Researcher: The target is a GNAT family acetyltransferase from Actinomycetota: MYMSQSELEPRLFVAADIDSALELNNANSPSVGEIDRSQLEFLIEHSLYSFAIGTAQLHAFCITFAPGAPYTSVNYQWFSRKYSDFVYLDRIVVRENMRNQSLGAKLYAAVEQRMLKDRCAPLLTCEVNLKPPNLGSIRFHNRIGFSEVGQQDSKPGLTVSLLAKTIL

The starting nanobody is: QVQLQESGGGLVQPGGSLRLSCTASESIFMLQTIGWYRQISGKERELVARIRRAEGGTDYSDSVKGRFTITRDNTKNTVYLQMNSLKRGDTAVYYCNALRTGILSSKNIWGQGTQVTVSS

Predicted structure:
Amino acid sequence: MYMSQSELEPRLFVAADIDSALELNNANSPSVGEIDRSQLEFLIEHSLYSFAIGTAQLHAFCITFAPGAPYTSVNYQWFSRKYSDFVYLDRIVVRENMRNQSLGAKLYAAVEQRMLKDRCAPLLTCEVNLKPPNLGSIRFHNRIGFSEVGQQDSKPGLTVSLLAKTIL
Amino acid sequence: QVQLQESGGGLVQPGGSLRLSCTASESIFMLQTIGWYRQISGKERELVARIRRAEGGTDYSDSVKGRFTITRDNTKNTVYLQMNSLKRGDTAVYYCNALRTGILSSKNIWGQGTQVTVSS
């Protein structure tokens, strides 16, 4: 019953992953907003980098955007007003039974390595819940080198910490 | 939909210079390639110069090597074609072209073109 080490390594997201990614995204609601297939296809088609972990059934995936994407997230828009040159990490989704295997860190590393290879932007950006706090996520992002660059109320009852990491 | 807008064409004497600009409506890092083709009257479009996304690799047609230089400005989502030592044979409509290879689809995108005329 052992998974090979290669099955836990990031690879590029491909069209065949859509059904599993949709199921995985919506199984993690409400912490990750529920979407239909056409909404997921929109995110993927406009993504700069998307990585997946898994085979037929995904264990994890992520979606990023460059500036200028037709994406209406208030947090993405906040970064777009402040910076001209960044990559925004929209989501990392990890299957519940696969947590504690560093899959989120692996996905961040894959994004960062691709940003370095492409030399596309000096900043990687994201947000974490501050009120109510997601303490584990706050500690994790601080540990991997993110710093707070702002805060906002992204919706009623939710304040986020807006984070950036310099990628050289 | 990614849009490409060219500018910088015009009339110039032989030996002169022009700089063409092409601005993309999304980050040029969404584009696998971006560059310039030209159509000389009565001929098919031909590659002039292009930049590949990774490492900034470039391709030039033999007819323009040493005279034309393609560069990019990522913060303005713009590529430039610096055209030096222009010849009458460079007279053409110059088109910006990009290959947008998304995860779900691939699109070959063309600008509207800008006229370059080399005449005394």
């Amino acid at each position: 019953m052992y998974m090979s080490q290669s099955e836990l390594e990031p690879r590029l997201f491909v069209a065949a992953d859509i059904d599993s990614a949709l199921e995985l995204n919506n199984a993690n609601s409400p912490s990750v907003g529920e979407i239909d297939r056409s909404q997921l296809e929109f995110l993927i088609e406009h993504s700069l980098y998307s990585f997946a972990i898994g085979t037929a059934q995904l264990h994890a995936f992520c979606i990023t955007f460059a500036p200028g994407a037709p994406y209406t997230s208030v947090n993405y828009q906040w970064f777009s007003r402040k910076y001209s040159d960044f990559v925004y990490l929209d989501r990392i989704v990890v299957r519940e039974n696969m947590r504690n295997q560093s899959l989120g860190a692996k996905l961040y590393a894959a994004v960062e390595q691709r940003m370095l290879k492409d030399r596309c932007a000096p900043l990687l950006t994201c947000e974490v819940n501050l009120k109510p706090p997601n303490l584990g996520s706050i500690r994790f992002h601080n540990r991997i080198g993110f710093s707070e660059v702002g805060q906002q109320d992204s919706k009623p009852g939710l304040t986020v910490s807006l984070l950036a990491k310099t990628i050289l | 939909q990614v849009q490409l807008q060219e500018s910088g064409g015009g009339l110039v004497q032989p030996g002169g210079s022009l700089r063409l600009s092409c601005t993309a409506s999304e980050s040029i890092f969404m584009l696998q390639t971006i560059g310039w083709y030209r159509q000389i009257s009565g001929k098919e479009r031909e590659l002039v110069a292009r930049i590949r996304r990774a490492e900034g690799g470039t391709d030039y047609s033999d007819s323009v090597k040493g005279r034309f230089t393609i560069t990019r400005d990522n913060t303005k989502n713009t590529v430039y074609l610096q055209m030096n030592s222009l010849k009458r044979g460079d007279t053409a409509v110059y088109y910006c072209n990009a290959l947008r290879t998304g995860i779900l689809s691939s699109k070959n995108i063309w600008g509207q073109g800008t006229q370059v005329t080399v005449s005394s």

Modeller: Every structure and effect on binding described here is computed, not measured.

Researcher: What do F29L and R53F do to the nanobody?

Modeller: The variant scores far below the start. Binder Phe29 rests against target Cys120, while binder Arg53 sits near the like-charged target Arg114. Removing that repulsion might seem helpful, but the variant has no reliable placement to show what goes wrong.

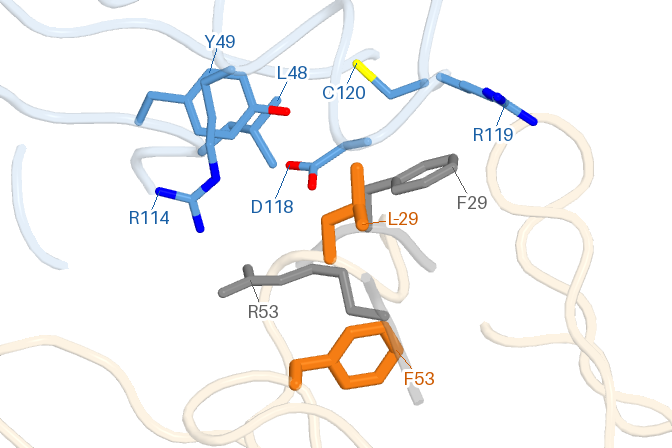
F29L and R53F near target Cys120 and Arg114, with old side chains gray, new ones orange and target residues blue. Only one of the repeated predictions is pictured each time, with dashes for its possible hydrogen bonds; the text follows the consensus of the predictions, so the two can differ.

Researcher: What about M30T with A54D?

Modeller: They are predicted to impair binding. Binder Met30 lies against target His46, Ser47 and Leu48, whereas binder Ala54 only grazes target Asp118. Threonine may be too short to replace methionine, though the new pose is uncertain.

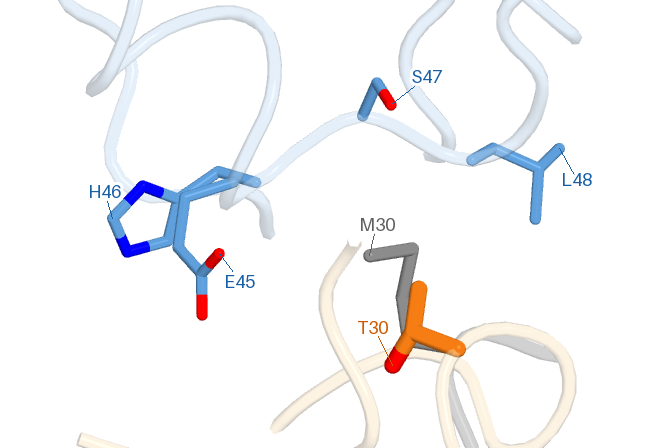
M30T beside target His46, Ser47 and Leu48.

Researcher: And M30L with G102S?

Modeller: This scores below the start. Binder Leu30 retains only target Leu48. In CDR3, Ser102 gains a hydrogen bond to target Glu45, but binder Leu104 and Ser105 lose their backbone bonds to it, apparently a poor trade.

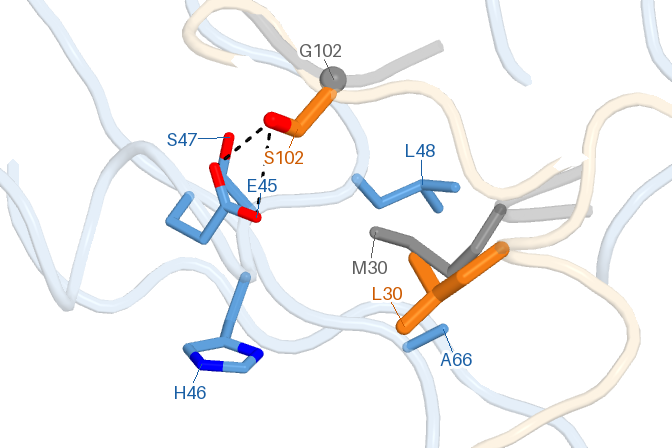
M30L and G102S near target Glu45 and Leu48.

Researcher: How do I103M and S105R fare?

Modeller: They are predicted to impair binding severely. Binder Ile103 nestles against target Phe13, Val14 and Ile44, and binder Ser105 bonds to target Glu45 through backbone and side chain. Longer residues may not fit, but no dependable pose confirms this.

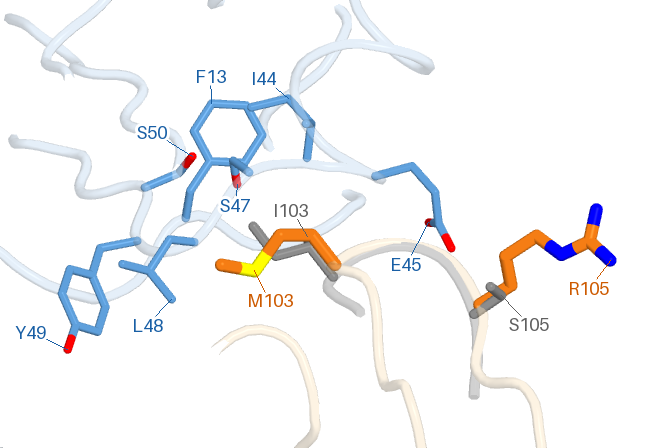
I103M and S105R near target Phe13, Ile44 and Glu45.

Researcher: What if A54D accompanies I103V?

Modeller: That scores above the start and becomes the parent sequence. Asp54 in CDR2 forms a salt bridge with target Arg114. Binder Val103 touches target Val14, Ala15 and Ile44, and its backbone bonds to target Glu45, although binder Leu104 leaves target Ile44. Either new polar link could explain the gain.

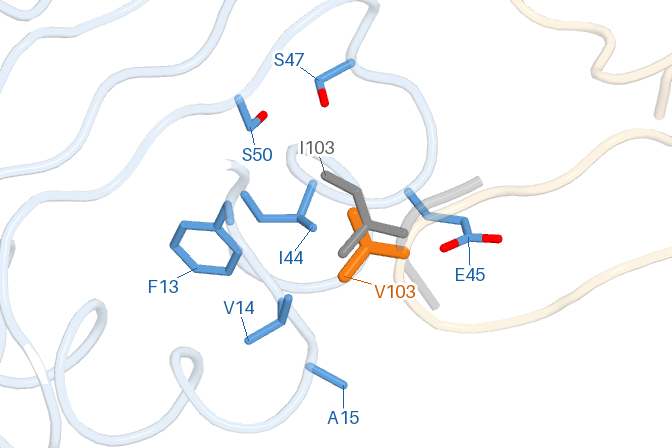
I103V beside target Val14, Ala15, Ile44 and Glu45.

Researcher: What follows from F29Y and T101K?

Modeller: The pair is predicted to improve binding, so both carry forward. In CDR1, Phe29 touches target Asp118 and Cys120. Tyrosine instead contacts target Leu48, Ala66, Asp85, Cys120 and Ala121, hydrogen bonding to Asp85 and the Ala121 backbone. Binder Arg72 also bonds to the backbone of target Arg119. Binder position 101 has no lasting contact either way, making tyrosine the likelier, though unproven, cause.

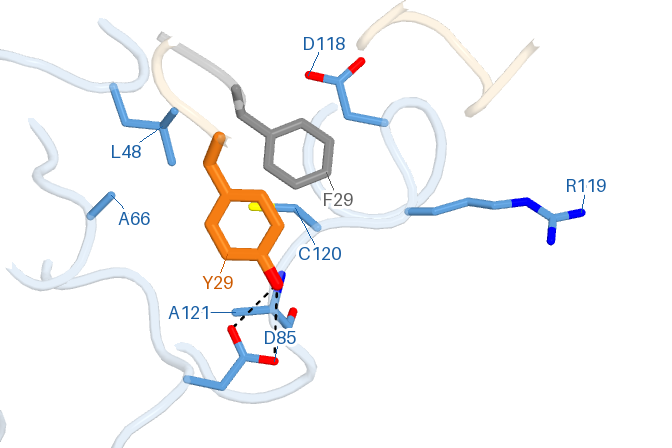
F29Y near target Asp85, Cys120 and Ala121.

Researcher: And S27G with Y29I?

Modeller: This scores below the parent sequence. Binder Ile29 still touches target Leu48, Ala66 and Cys120, but cannot supply tyrosine's hydrogen bonds, which probably matters. Binder Gly27 loses serine's faint contact with target Ala66 and Pro67, and binder Met30 loses target His46 and Ser47.

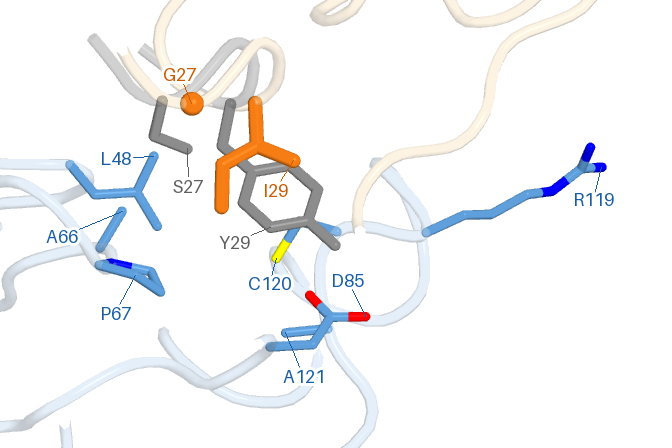
Y29I and S27G near target Ala66, Pro67 and Asp85.

Researcher: How about Y29F and R100N?

Modeller: The variant scores far below the parent sequence. It removes the hydroxyl of binder Tyr29 and replaces binder Arg100, which holds target Glu45 by a salt bridge and a bond to its backbone. Both sites plausibly suffer, though the pose is unresolved.

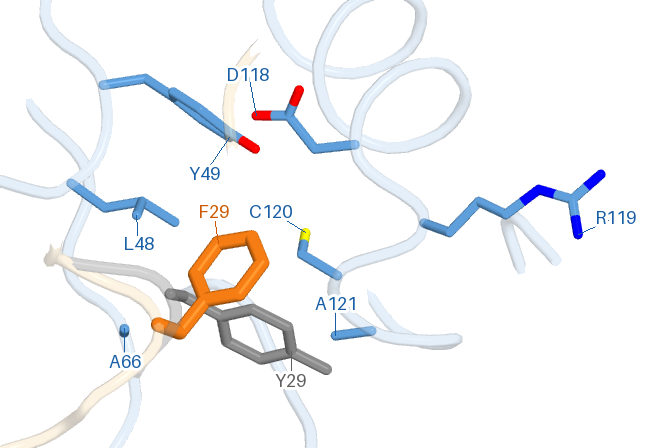
Y29F near target Leu48, Cys120 and Ala121.

Researcher: What do R100K and L104D do?

Modeller: They are predicted to impair binding greatly, leaving no trustworthy pose. Lysine keeps the charge of binder Arg100 but not its bonding geometry. Binder Leu104 lies against target Ala15, Glu41 and Glu45, where aspartate would probably be repelled.

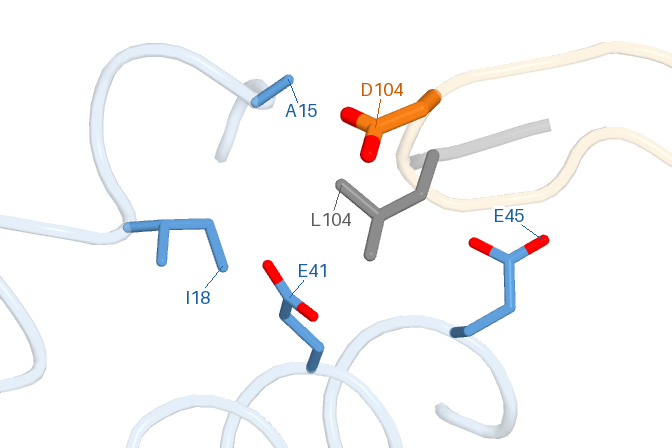
L104D, laid onto the parent sequence's pose, near target Ala15, Glu41 and Glu45.

Researcher: And Y29R with T33Y?

Modeller: This variant scores above the parent sequence and replaces it. Binder Arg29 trades tyrosine's hydrogen bond with target Asp85 for a salt bridge, touches target Pro67 and Cys120, and bonds to the latter's backbone. Binder Arg53 and Asn74 gain bonds to the target backbone at Leu48 and Cys120, respectively. Charge pairing may help, but binder position 33, despite lacking stable contacts before or after, could also contribute.

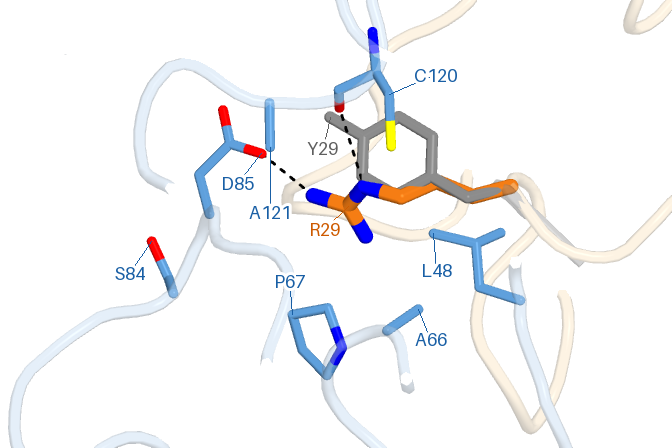
Y29R near target Pro67, Asp85 and Cys120.

Researcher: What happens with E55G and G102R?

Modeller: Together they are predicted to impair binding. Binder Gly55 replaces glutamate's contact with target Lys117 with a bond between backbones. Binder Arg102 leans on target Glu45, which glycine only brushes, but the binder's Arg100 salt bridge and Ser105 backbone bond disappear. The newcomer may crowd them out.

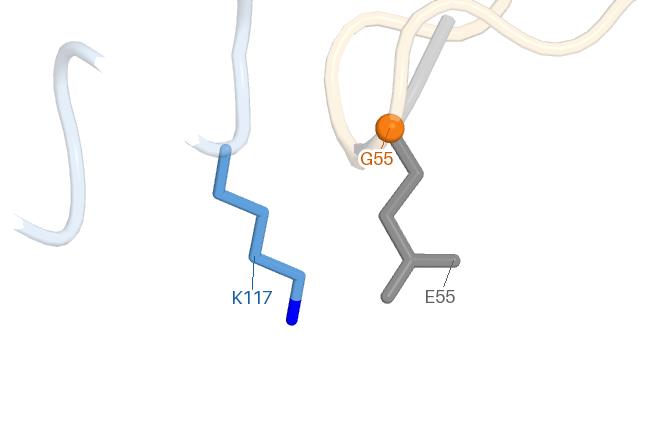
E55G beside target Lys117.

Researcher: How about S27L and E55Y?

Modeller: They score far below the parent sequence. Binder Leu27 reaches target Pro67 and Gly68, and binder Tyr55 keeps target Lys117 while its backbone bonds to target Asp118. However, binder Arg29 stops nestling against target Pro67 and Cys120, and binder Met30 loses target His46. These mixed shifts do not readily explain so large a drop.

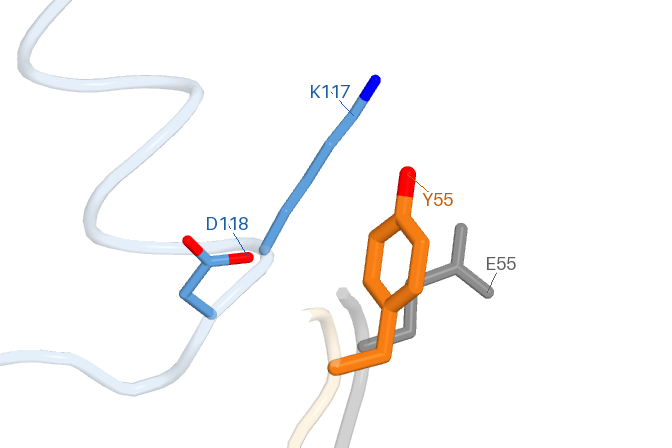
E55Y beside target Lys117 and Asp118.

Researcher: And R100T with L104F?

Modeller: That combination is predicted to impair binding. Binder Phe104 keeps leucine's contacts and adds target Ile18 and Ile44, but binder Thr100 loses arginine's hold on target Glu45. The extra hydrophobic contact seemingly cannot compensate.

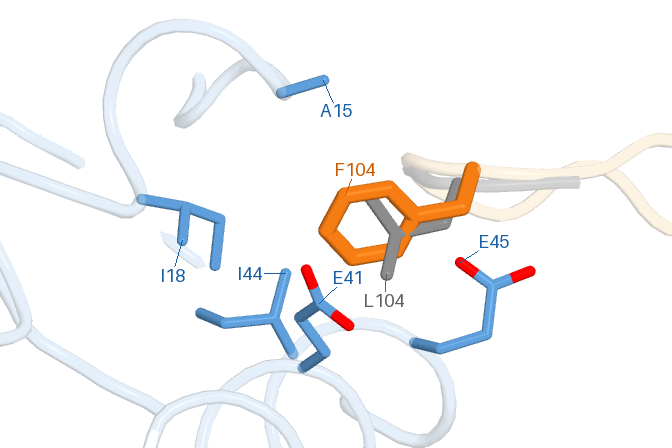
L104F near target Ala15, Ile18 and Ile44.

Researcher: What comes of R29I and G102Y?

Modeller: The result scores far below the parent sequence and cannot be placed with confidence. Binder Ile29 cannot form arginine's salt bridge with target Asp85, and binder Tyr102 may crowd target Glu45.

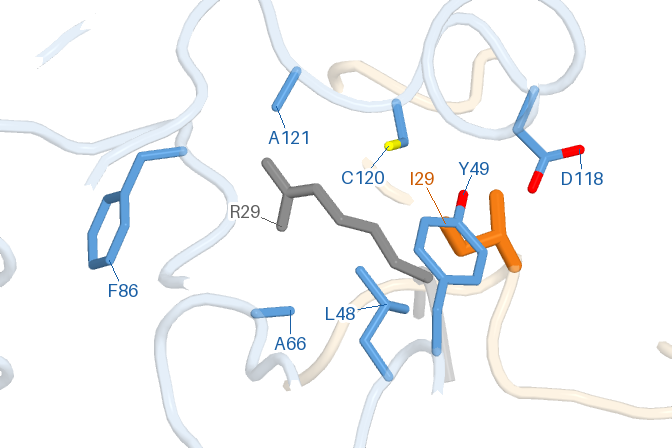
R29I near target Leu48, Ala66 and Cys120.

Researcher: What about R29Y with L104F?

Modeller: It scores about level with the parent sequence, which stays. Binder Tyr29 swaps the salt bridge for hydrogen bonds to target Asp85 and the backbone of target Ala121. Binder Phe104 again adds target Ile18 and Ile44, while binder Asn74 loses its bond to target Cys120. Gains and losses may cancel.

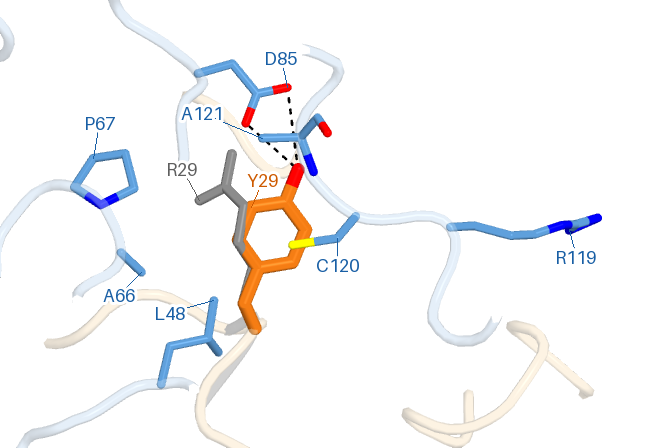
R29Y near target Asp85, Cys120 and Ala121.

Researcher: And R53Q with G102P?

Modeller: These changes are predicted to impair binding sharply, and no clear pose emerges. Although near target Arg114, binder Arg53 forms a salt bridge with target Asp118 and bonds to the backbone of target Leu48. Glutamine lacks that charge, and proline may distort CDR3 beside target Glu45.

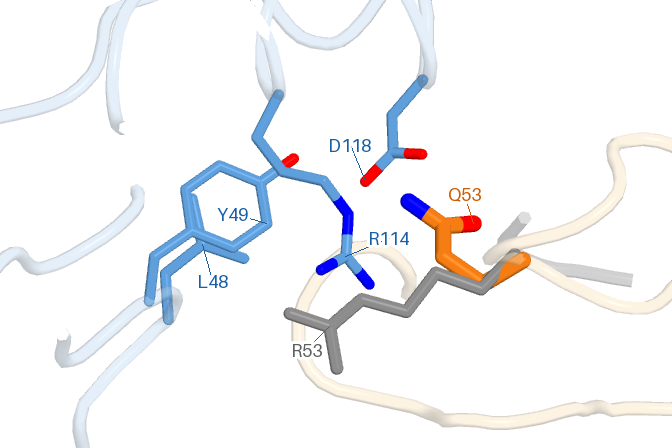
R53Q near target Leu48, Arg114 and Asp118.

Researcher: Which design is best overall?

Modeller: The one carrying F29R, T33Y, A54D, T101K and I103V. It scores far above the start, with a confidently predicted interface: QVQLQESGGGLVQPGGSLRLSCTASESIRMLQYIGWYRQISGKERELVARIRRDEGGTDYSDSVKGRFTITRDNTKNTVYLQMNSLKRGDTAVYYCNALRKGVLSSKNIWGQGTQVTVSS

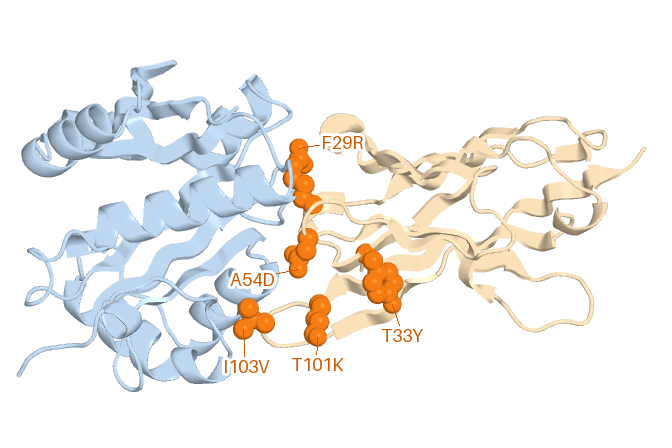
The final complex, with the target pale blue, the binder pale orange and side chains that differ from the start as orange spheres.

Researcher: What does this target want from a binder?

Modeller: Since the changes come in pairs, individual preferences are inferred. The predictions favor a CDR3 built around target Glu45, with binder Arg100 supplying charge, Ser105 a hydroxyl, and positions 103 to 105 backbone hydrogen bonds. Hydrophobic binder residues suit the patch around target Ala15: valine at 103 and leucine, or perhaps phenylalanine, at 104.

They also favor arginine or tyrosine at binder position 29 to reach target Asp85, binder Met30 against target His46 to Leu48, and binder Arg53 and Asp54 opposite target Asp118 and Arg114, respectively. They disfavor purely nonpolar side chains at binder position 29, an acid at 104, and replacing Arg100 or Gly102, especially when a new contact costs existing bonds to target Glu45.